The target is the N-terminal domain of a bifunctional DNA primase/polymerase from Streptomyces.

Target sequence: MTQHHPFAVNPREDWLASSSRLPGKAHDHWYRQGRPALLPTGVIFDAVRMPAVLVHAAVGSAEPDSVAGELSKILKGPVIAETGWYYALVPPRTTETWRSPLAVVRGRGAWLTVPRVDHTKPRHSGCHWSVPVEQVGKLCDPAGAAELLQVGRERLEDSER

Starting minibinder sequence: DEDEDDDEIAKRQFEQDLREAEQIKKAMSSASKKTREKFRKFLKEFVENSFRKFLPYAPGLSKSQVEAAIAAIQAAVSDDDFDFAAVLAAISQ

Predicted starting complex, target first:
Amino acid sequence: MTQHHPFAVNPREDWLASSSRLPGKAHDHWYRQGRPALLPTGVIFDAVRMPAVLVHAAVGSAEPDSVAGELSKILKGPVIAETGWYYALVPPRTTETWRSPLAVVRGRGAWLTVPRVDHTKPRHSGCHWSVPVEQVGKLCDPAGAAELLQVGRERLEDSER
Amino acid sequence: DEDEDDDEIAKRQFEQDLREAEQIKKAMSSASKKTREKFRKFLKEFVENSFRKFLPYAPGLSKSQVEAAIAAIQAAVSDDDFDFAAVLAAISQ
Repeated sequence: MTQHHPFAVNPREDWLASSSRLPGKAHDHWYRQGRPALLPTGVIFDAVRMPAVLVHAAVGSAEPDSVAGELSKILKGPVIAETGWYYALVPPRTTETWRSPLAVVRGRGAWLTVPRVDHTKPRHSGCHWSVPVEQVGKLCDPAGAAELLQVGRERLEDSER
Repeated sequence: DEDEDDDEIAKRQFEQDLREAEQIKKAMSSASKKTREKFRKFLKEFVENSFRKFLPYAPGLSKSQVEAAIAAIQAAVSDDDFDFAAVLAAISQ
């Protein structure tokens, strides 16, 4: 009897891992090594790497649940958080149209550290899902991410007057 | 190609982090002094942490190379017009 996964099948993780030529390595990192997987960007998603300083200024809070709620409303897609950063998963080729100087978009030739889909709290690993993956293929709005960063820049400068 | 060797992937990730820190530093260069200072502290902590995460994958680095890299990170983050070339030079031996 052939066994594809010793664990429950998770189509959202299969989708994320499909960015890699070696999806089994991602599953090994998540389930055997207990750590995030390193996945290439530019294949099924790009990532907007947003400074937490700007995100928190834009939202008006650094409290994780408040930030997650606002990011979900604004970006409408999955967001990874780690110390100092939020990563909005956006469509591939966003690098070609991205114009904001306030963040770098990771596309082809770059990588993203991606936690297991059920790691939604800081205690689970070095990074976690601030806004979880809701469905296969659903990604953040790049224009929303650019506007969020600009609002954050403006609010940060205003608070310093 | 980045899938074959964890040490090579970790090195590429650190190099990417340096480039991104550089770009953000430059993007904030026109901000107020107080905002630039906040970002300087943020980027310093970010690059130091990124180097610390990379370090286990670089057992060939000598103590003096590690110290030189840390010193270069401090210099690069403190100077608005500085790039991270010295950090890469320190670890490319």

All structures and binding effects described here are computed rather than measured, and only experiments could confirm them.

## Design 1: K34R

K34R is predicted to be neutral. In the binder's second helix, Lys34 rests against the target's Glu160, and arginine keeps that contact while adding a salt bridge. Elsewhere, the binder's Asp1 loses its salt bridge to target Arg21. The new ion pair brings no net advantage, and the starting design remains the parent.

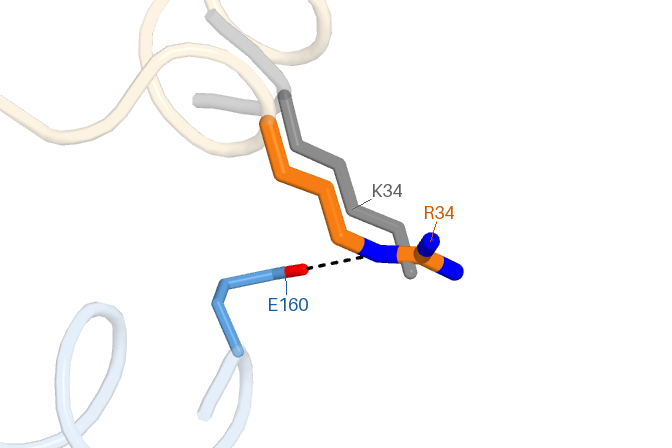
K34R beside target Glu160, with the old side chain in gray, the new one in orange and the target in blue. Only one of the repeated predictions is pictured each time, with dashes for its possible hydrogen bonds; the description keeps to bonds found in a majority of the models.

## Design 2: D5S

With D5S, the design ranks better. Position 5 lies in the binder's acidic N-terminal loop, where neither aspartate nor serine makes a lasting contact with the target. Binder Asp1 even loses its salt bridge to target Arg21, so the contacts do not explain the gain. D5S is carried forward.

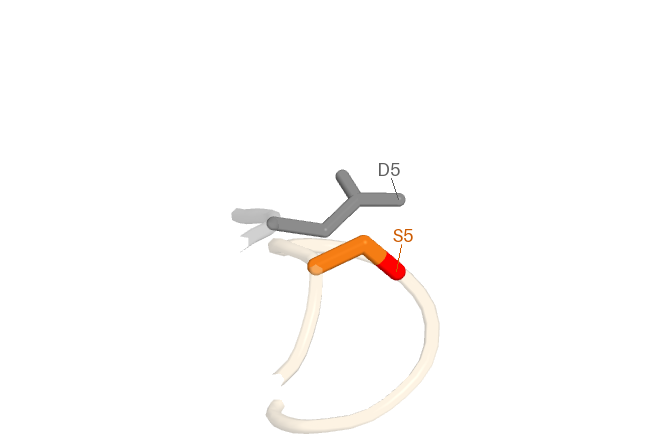
D5S, with no target residue near enough to be drawn.

## Design 3: A31L, T35K and F39V

Together, A31L, T35K and F39V are expected to reduce affinity sharply, and the complex can no longer be modelled reliably. In the parent, Ala31 only grazes the target's Arg153 and Glu157, Thr35 hydrogen-bonds to Glu157, and Phe39 lies against the target's hydrophobic Val53, Leu54 and Leu156. A small valine may leave that patch poorly covered, but any of the substitutions could be responsible. The parent is retained.

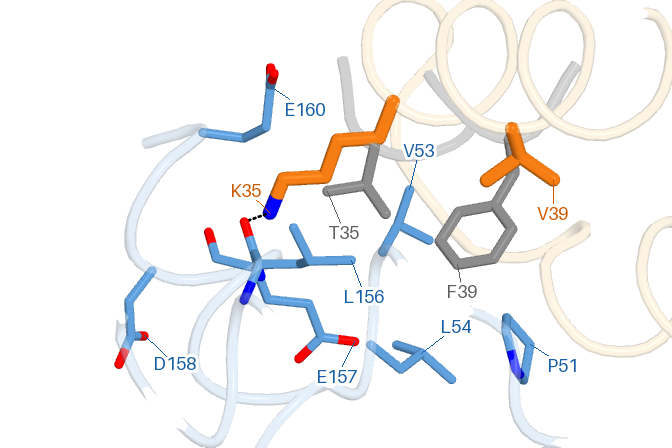
T35K and F39V near target Pro51, Val53, Leu54, Leu156 and Glu157.

## Design 4: E20Q

E20Q is predicted to be deleterious. From the binder's first helix, Glu20 forms a salt bridge with target Arg49 and touches Val104. Glutamine still reaches Val104, adds contact with target Trp85, and hydrogen-bonds to the side chain and backbone of Arg49. Since the two side chains are nearly the same shape, the loss suggests that the negative charge itself matters. Glu20 stays.

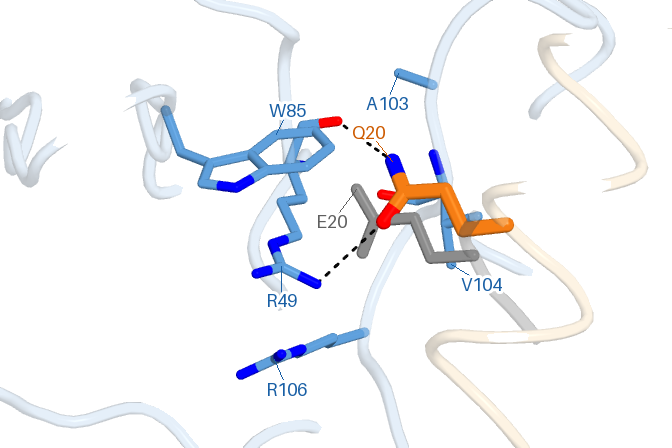
E20Q among target Arg49, Trp85, Val104 and Arg106.

## Design 5: E20I, F46Y and K53G

The combination of E20I, F46Y and K53G ranks far worse and yields no trustworthy binding arrangement. Isoleucine cannot replace the salt bridge from binder Glu20 to target Arg49, a likely cost given design 4. Tyrosine adds a hydroxyl where binder Phe46 meets target Arg49 and Trp85. Glycine replaces a lysine that only brushes target Glu82, and may loosen the second helix. Their effects cannot be separated, and none is kept.

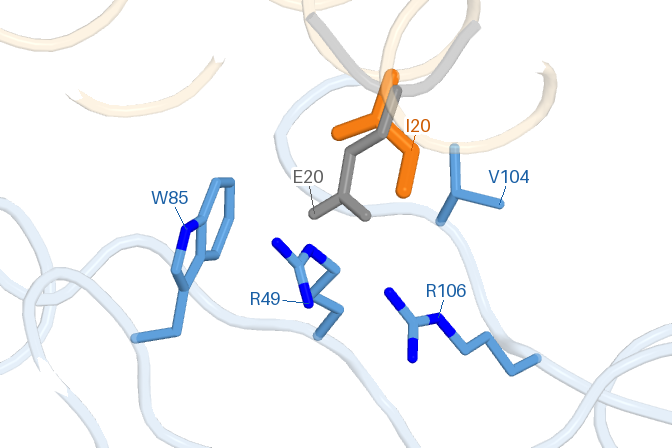
E20I facing target Arg49, Trp85, Val104 and Arg106.

## Design 6: Q13I

Q13I is expected to enhance affinity. In the first helix, Gln13 makes only marginal contact with target Leu38, whereas isoleucine settles against target Trp111. A branched hydrocarbon probably suits that aromatic surface better than a polar amide does. Nearby, binder Asp6 gains a salt bridge to target Lys25 and a hydrogen bond to His29, although binder Phe39 and Phe42 give up some packing. This design becomes the parent.

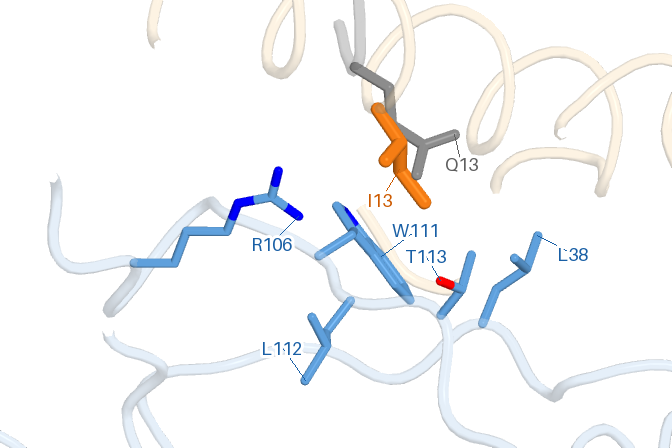
Q13I near target Leu38 and Trp111.

## Design 7: E2W

The E2W design ranks worse. Although it sits in the N-terminal loop, the binder's Glu2 is well connected: it hydrogen-bonds to target Ser20 and the backbone of Arg21, forms a salt bridge with Arg21, and touches Trp111. Tryptophan merely leans on Arg21. Its larger surface apparently cannot make up for the lost polar network, and Glu2 is retained.

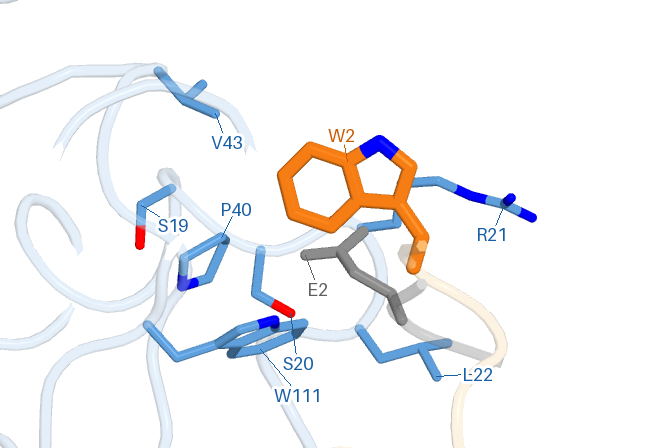
E2W beside target Ser20, Arg21 and Trp111.

## Design 8: I9Y, F39P and F54D

A large drop in affinity is predicted for I9Y, F39P and F54D, with no dependable model of the complex. Each alters a hydrophobic contact in the parent: Ile9 with target Leu38 and Trp111, Phe39 with target Pro51, Val53 and Leu54, and Phe54 with target Thr113. Tyrosine may be too bulky, proline tends to break helices, and aspartate puts a charge in place of a nonpolar ring. No single cause can be assigned, and the parent stands.

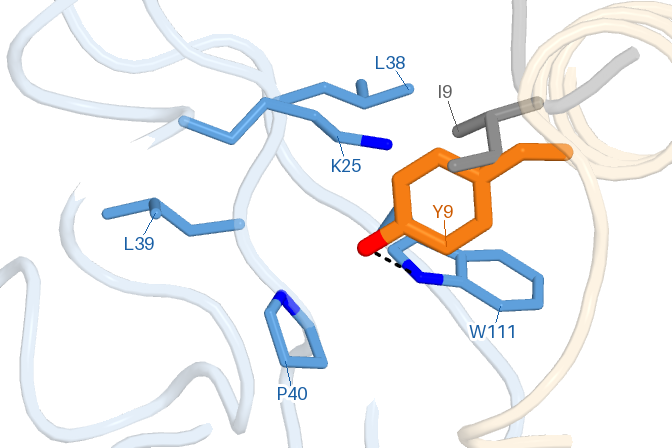
I9Y near target Lys25, Leu38 and Trp111.

## Design 9: M28F

M28F is predicted to be deleterious. Met28, in the first helix, has only slight contact with target Leu102, while phenylalanine reaches Leu54, Leu102 and Arg153. However, binder Ala27, Lys38 and Lys53 lose their respective contacts with target Pro101, Leu156 and Glu82. The rigid ring may gain its local packing by shifting the rest of the binder. Met28 stays.

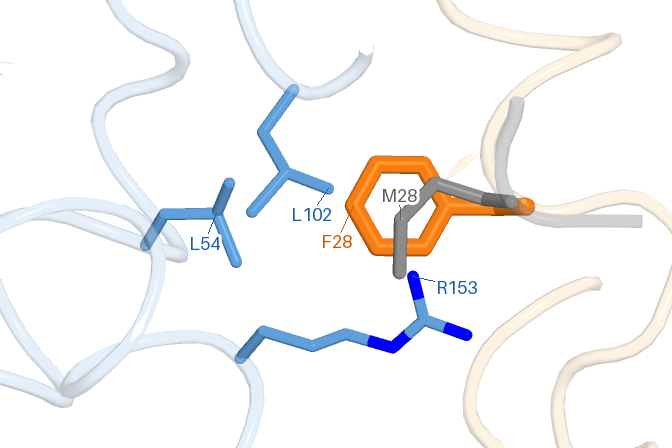
M28F among target Leu54, Leu102 and Arg153.

## Design 10: Q16E

Q16E is expected to reduce affinity substantially. In the first helix, Gln16 lies against target Arg106 and Ala110. Despite the nearby arginine, glutamate forms no stable contact, and the neighboring binder Asp17 loses contacts with target Arg49. Another negative charge next to the binder's Asp17 and Glu20 may be unfavorable, and glutamate also lacks the amide's ability to donate hydrogen bonds. The parent keeps Gln16.

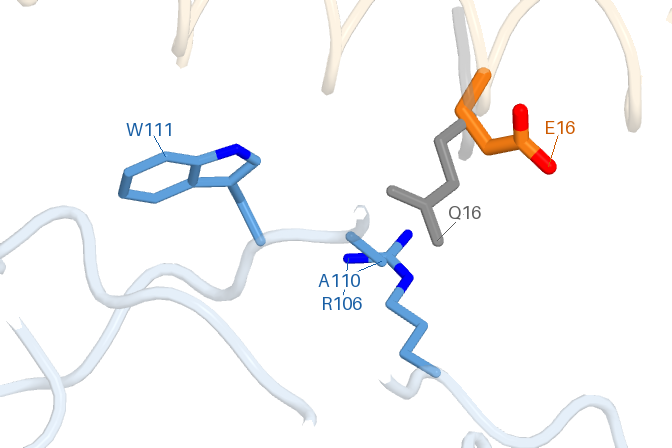
Q16E near target Arg106, Ala110 and Trp111.

## Design 11: A21S, A31M and N49Y

A21S, A31M and N49Y are jointly predicted to be beneficial. Serine at binder position 21 exchanges alanine's contact with target Trp85 for a hydrogen bond to Arg49, while binder Asp17 loses its salt bridge to that arginine. In the loop between the first two helices, methionine reaches target Arg153 and Leu156, where Ala31 only skims Glu157.

In the second helix, Asn49 hardly reaches target Thr83. Tyrosine lies against the target's Glu82, Thr83 and Gly126 and hydrogen-bonds to Glu82 and the backbone of Cys127. The longer side chains plausibly fill unused space, though no substitution can be credited alone. All three enter the new parent.

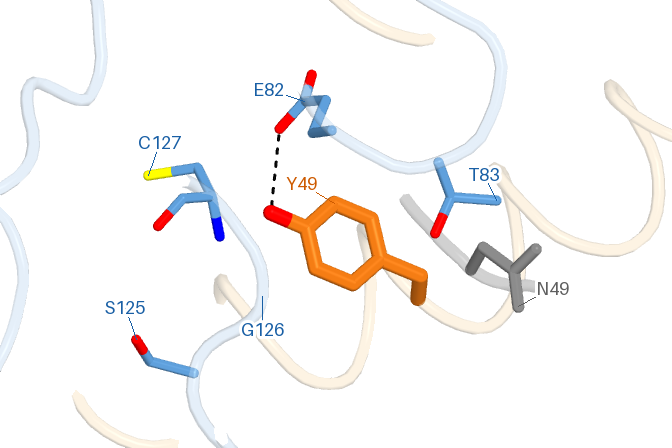
N49Y beside target Glu82, Thr83, Gly126 and Cys127.

## Design 12: D17S, T35A and E45P

Combining D17S, T35A and E45P gives a design that ranks worse. Serine at binder position 17 reduces a salt bridge with target Arg106 to a hydrogen bond, and binder Gln16 loses its contacts with target Ala110 and Trp111. Ala35 sits closer to target Leu156 than threonine does. Pro45, like the glutamate it replaces, scarcely meets target Thr83, but could strain the second helix. The lost salt bridge is one possible cause among several, and the parent is unchanged.

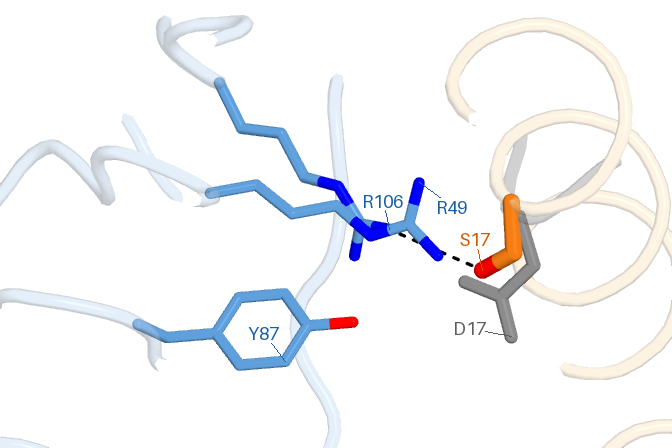
D17S near target Arg49, Tyr87 and Arg106.

## Design 13: F42E, Y49H and P56E

The net effect of F42E, Y49H and P56E, all in the second helix, is predicted to be neutral. Glu42 largely gives up phenylalanine's packing against target Val53 and Gly84. His49 preserves much of tyrosine's role, touching target Glu82, Thr83 and Gly126 and hydrogen-bonding to Glu82, while its backbone partner shifts from Cys127 to Gly126. Glu56 keeps proline's contact with target Arg35 and adds a hydrogen bond involving the backbone. Gains and losses may cancel, and the parent stays.

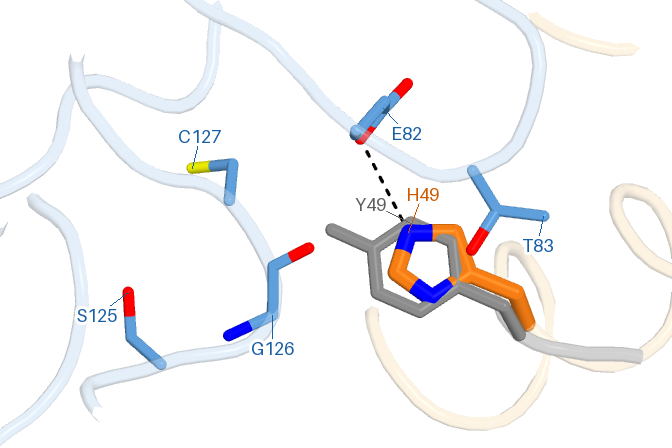
Y49H beside target Glu82, Thr83, Gly126 and Cys127.

## Design 14: D17S

On its own, D17S is expected to reduce affinity. Serine keeps the backbone hydrogen bond with target Arg49 and removes a close approach of like charges with target Glu82. As in design 12, however, the salt bridge to target Arg106 becomes a hydrogen bond, and binder Gln16 lets go of target Ala110 and Trp111. Aspartate's attraction to the arginine seems to outweigh the repulsion, and this substitution could be enough to explain the earlier result. Asp17 is retained.

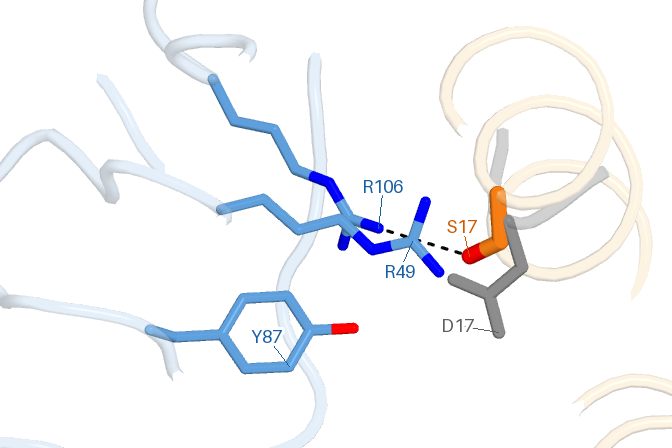
D17S alone, with target Arg49, Tyr87 and Arg106.

## Design 15: F46W

F46W ranks about level with the parent. In the second helix, Phe46 touches target Arg49, Glu82, Thr83 and Trp85, of which tryptophan keeps only Trp85. Binder Ser21 and Phe42 also gain contact with Trp85, perhaps compensating. The site appears to accept a larger ring without rewarding it, so Phe46 stays.

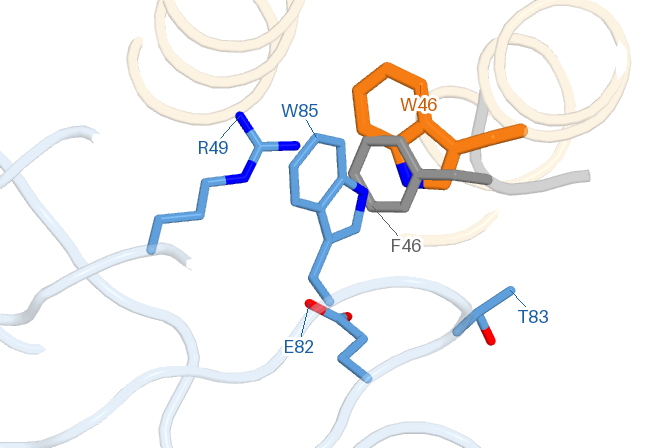
F46W among target Arg49, Glu82, Thr83 and Trp85.

## Design 16: S32T, K34F and Y57M

S32T, K34F and Y57M together are predicted to be strongly deleterious. Binder positions 32 and 34 still touch target Glu160, but phenylalanine removes a positive charge beside that acid. In the second helix, methionine keeps Tyr57's contacts with target Arg35 and Leu38, yet loses the contact with His29 and the hydrogen bond to the backbone of Pro36. Either change could contribute, as could the packing lost by binder Lys38, Phe39 and Phe46. None of the substitutions is kept.

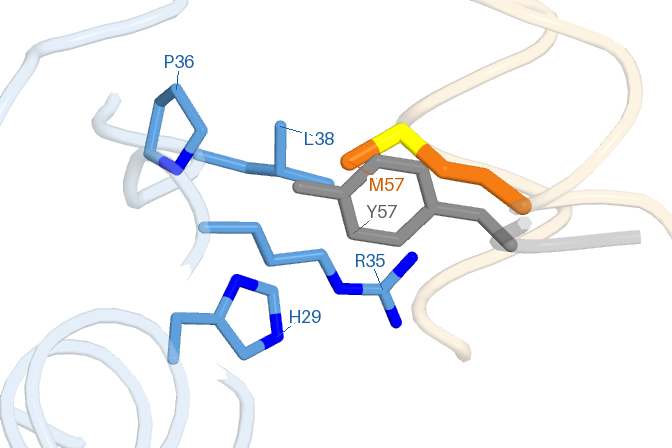
Y57M near target His29, Arg35, Pro36 and Leu38.

## The final design and what the target favors

The best design is design 11, which carries D5S, Q13I, A21S, A31M and N49Y. It ranks far better than the starting design, and its interface is predicted with confidence.

Final sequence: DEDESDDEIAKRIFEQDLRESEQIKKAMSSMSKKTREKFRKFLKEFVEYSFRKFLPYAPGLSKSQVEAAIAAIQAAVSDDDFDFAAVLAAISQ

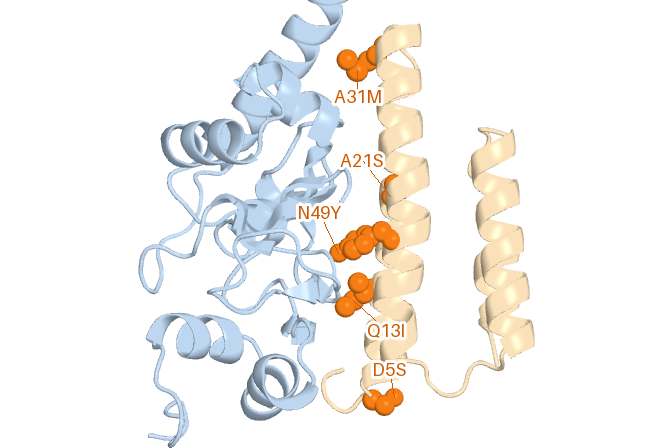
The final complex, with the target in pale blue, the binder in pale orange and the substituted side chains as orange spheres.

The predictions favor acidic binder residues facing the target's arginines: Glu2 at Arg21, Asp17 at Arg106, and Glu20 at Arg49 and Arg106. Neighboring position 16 does much better as neutral glutamine than as glutamate, so charge needs precise placement.

They also favor hydrophobic side chains at binder positions 9 and 13, against target Leu38 and Trp111. Binder Ile24, Phe39 and Phe46 cover the surface around target Pro51, Val53 and Trp85, with tryptophan tolerated at position 46. Rings that can also hydrogen-bond appear to suit binder position 49, near target Glu82, and position 57, near target Pro36. The evidence for these two rings, and for Ile9, Ser21, Met31 and Phe39, comes from combined substitutions, while Ile24 is supported by its contacts alone.

The predictions argue against removing the binder's charges at positions 2, 17 and 20, adding one at 16, or placing a bulky phenylalanine at 28. Proline within the second helix also warrants caution, though it appears only alongside other substitutions. An added contact is most promising when the rest of the interface can stay in place.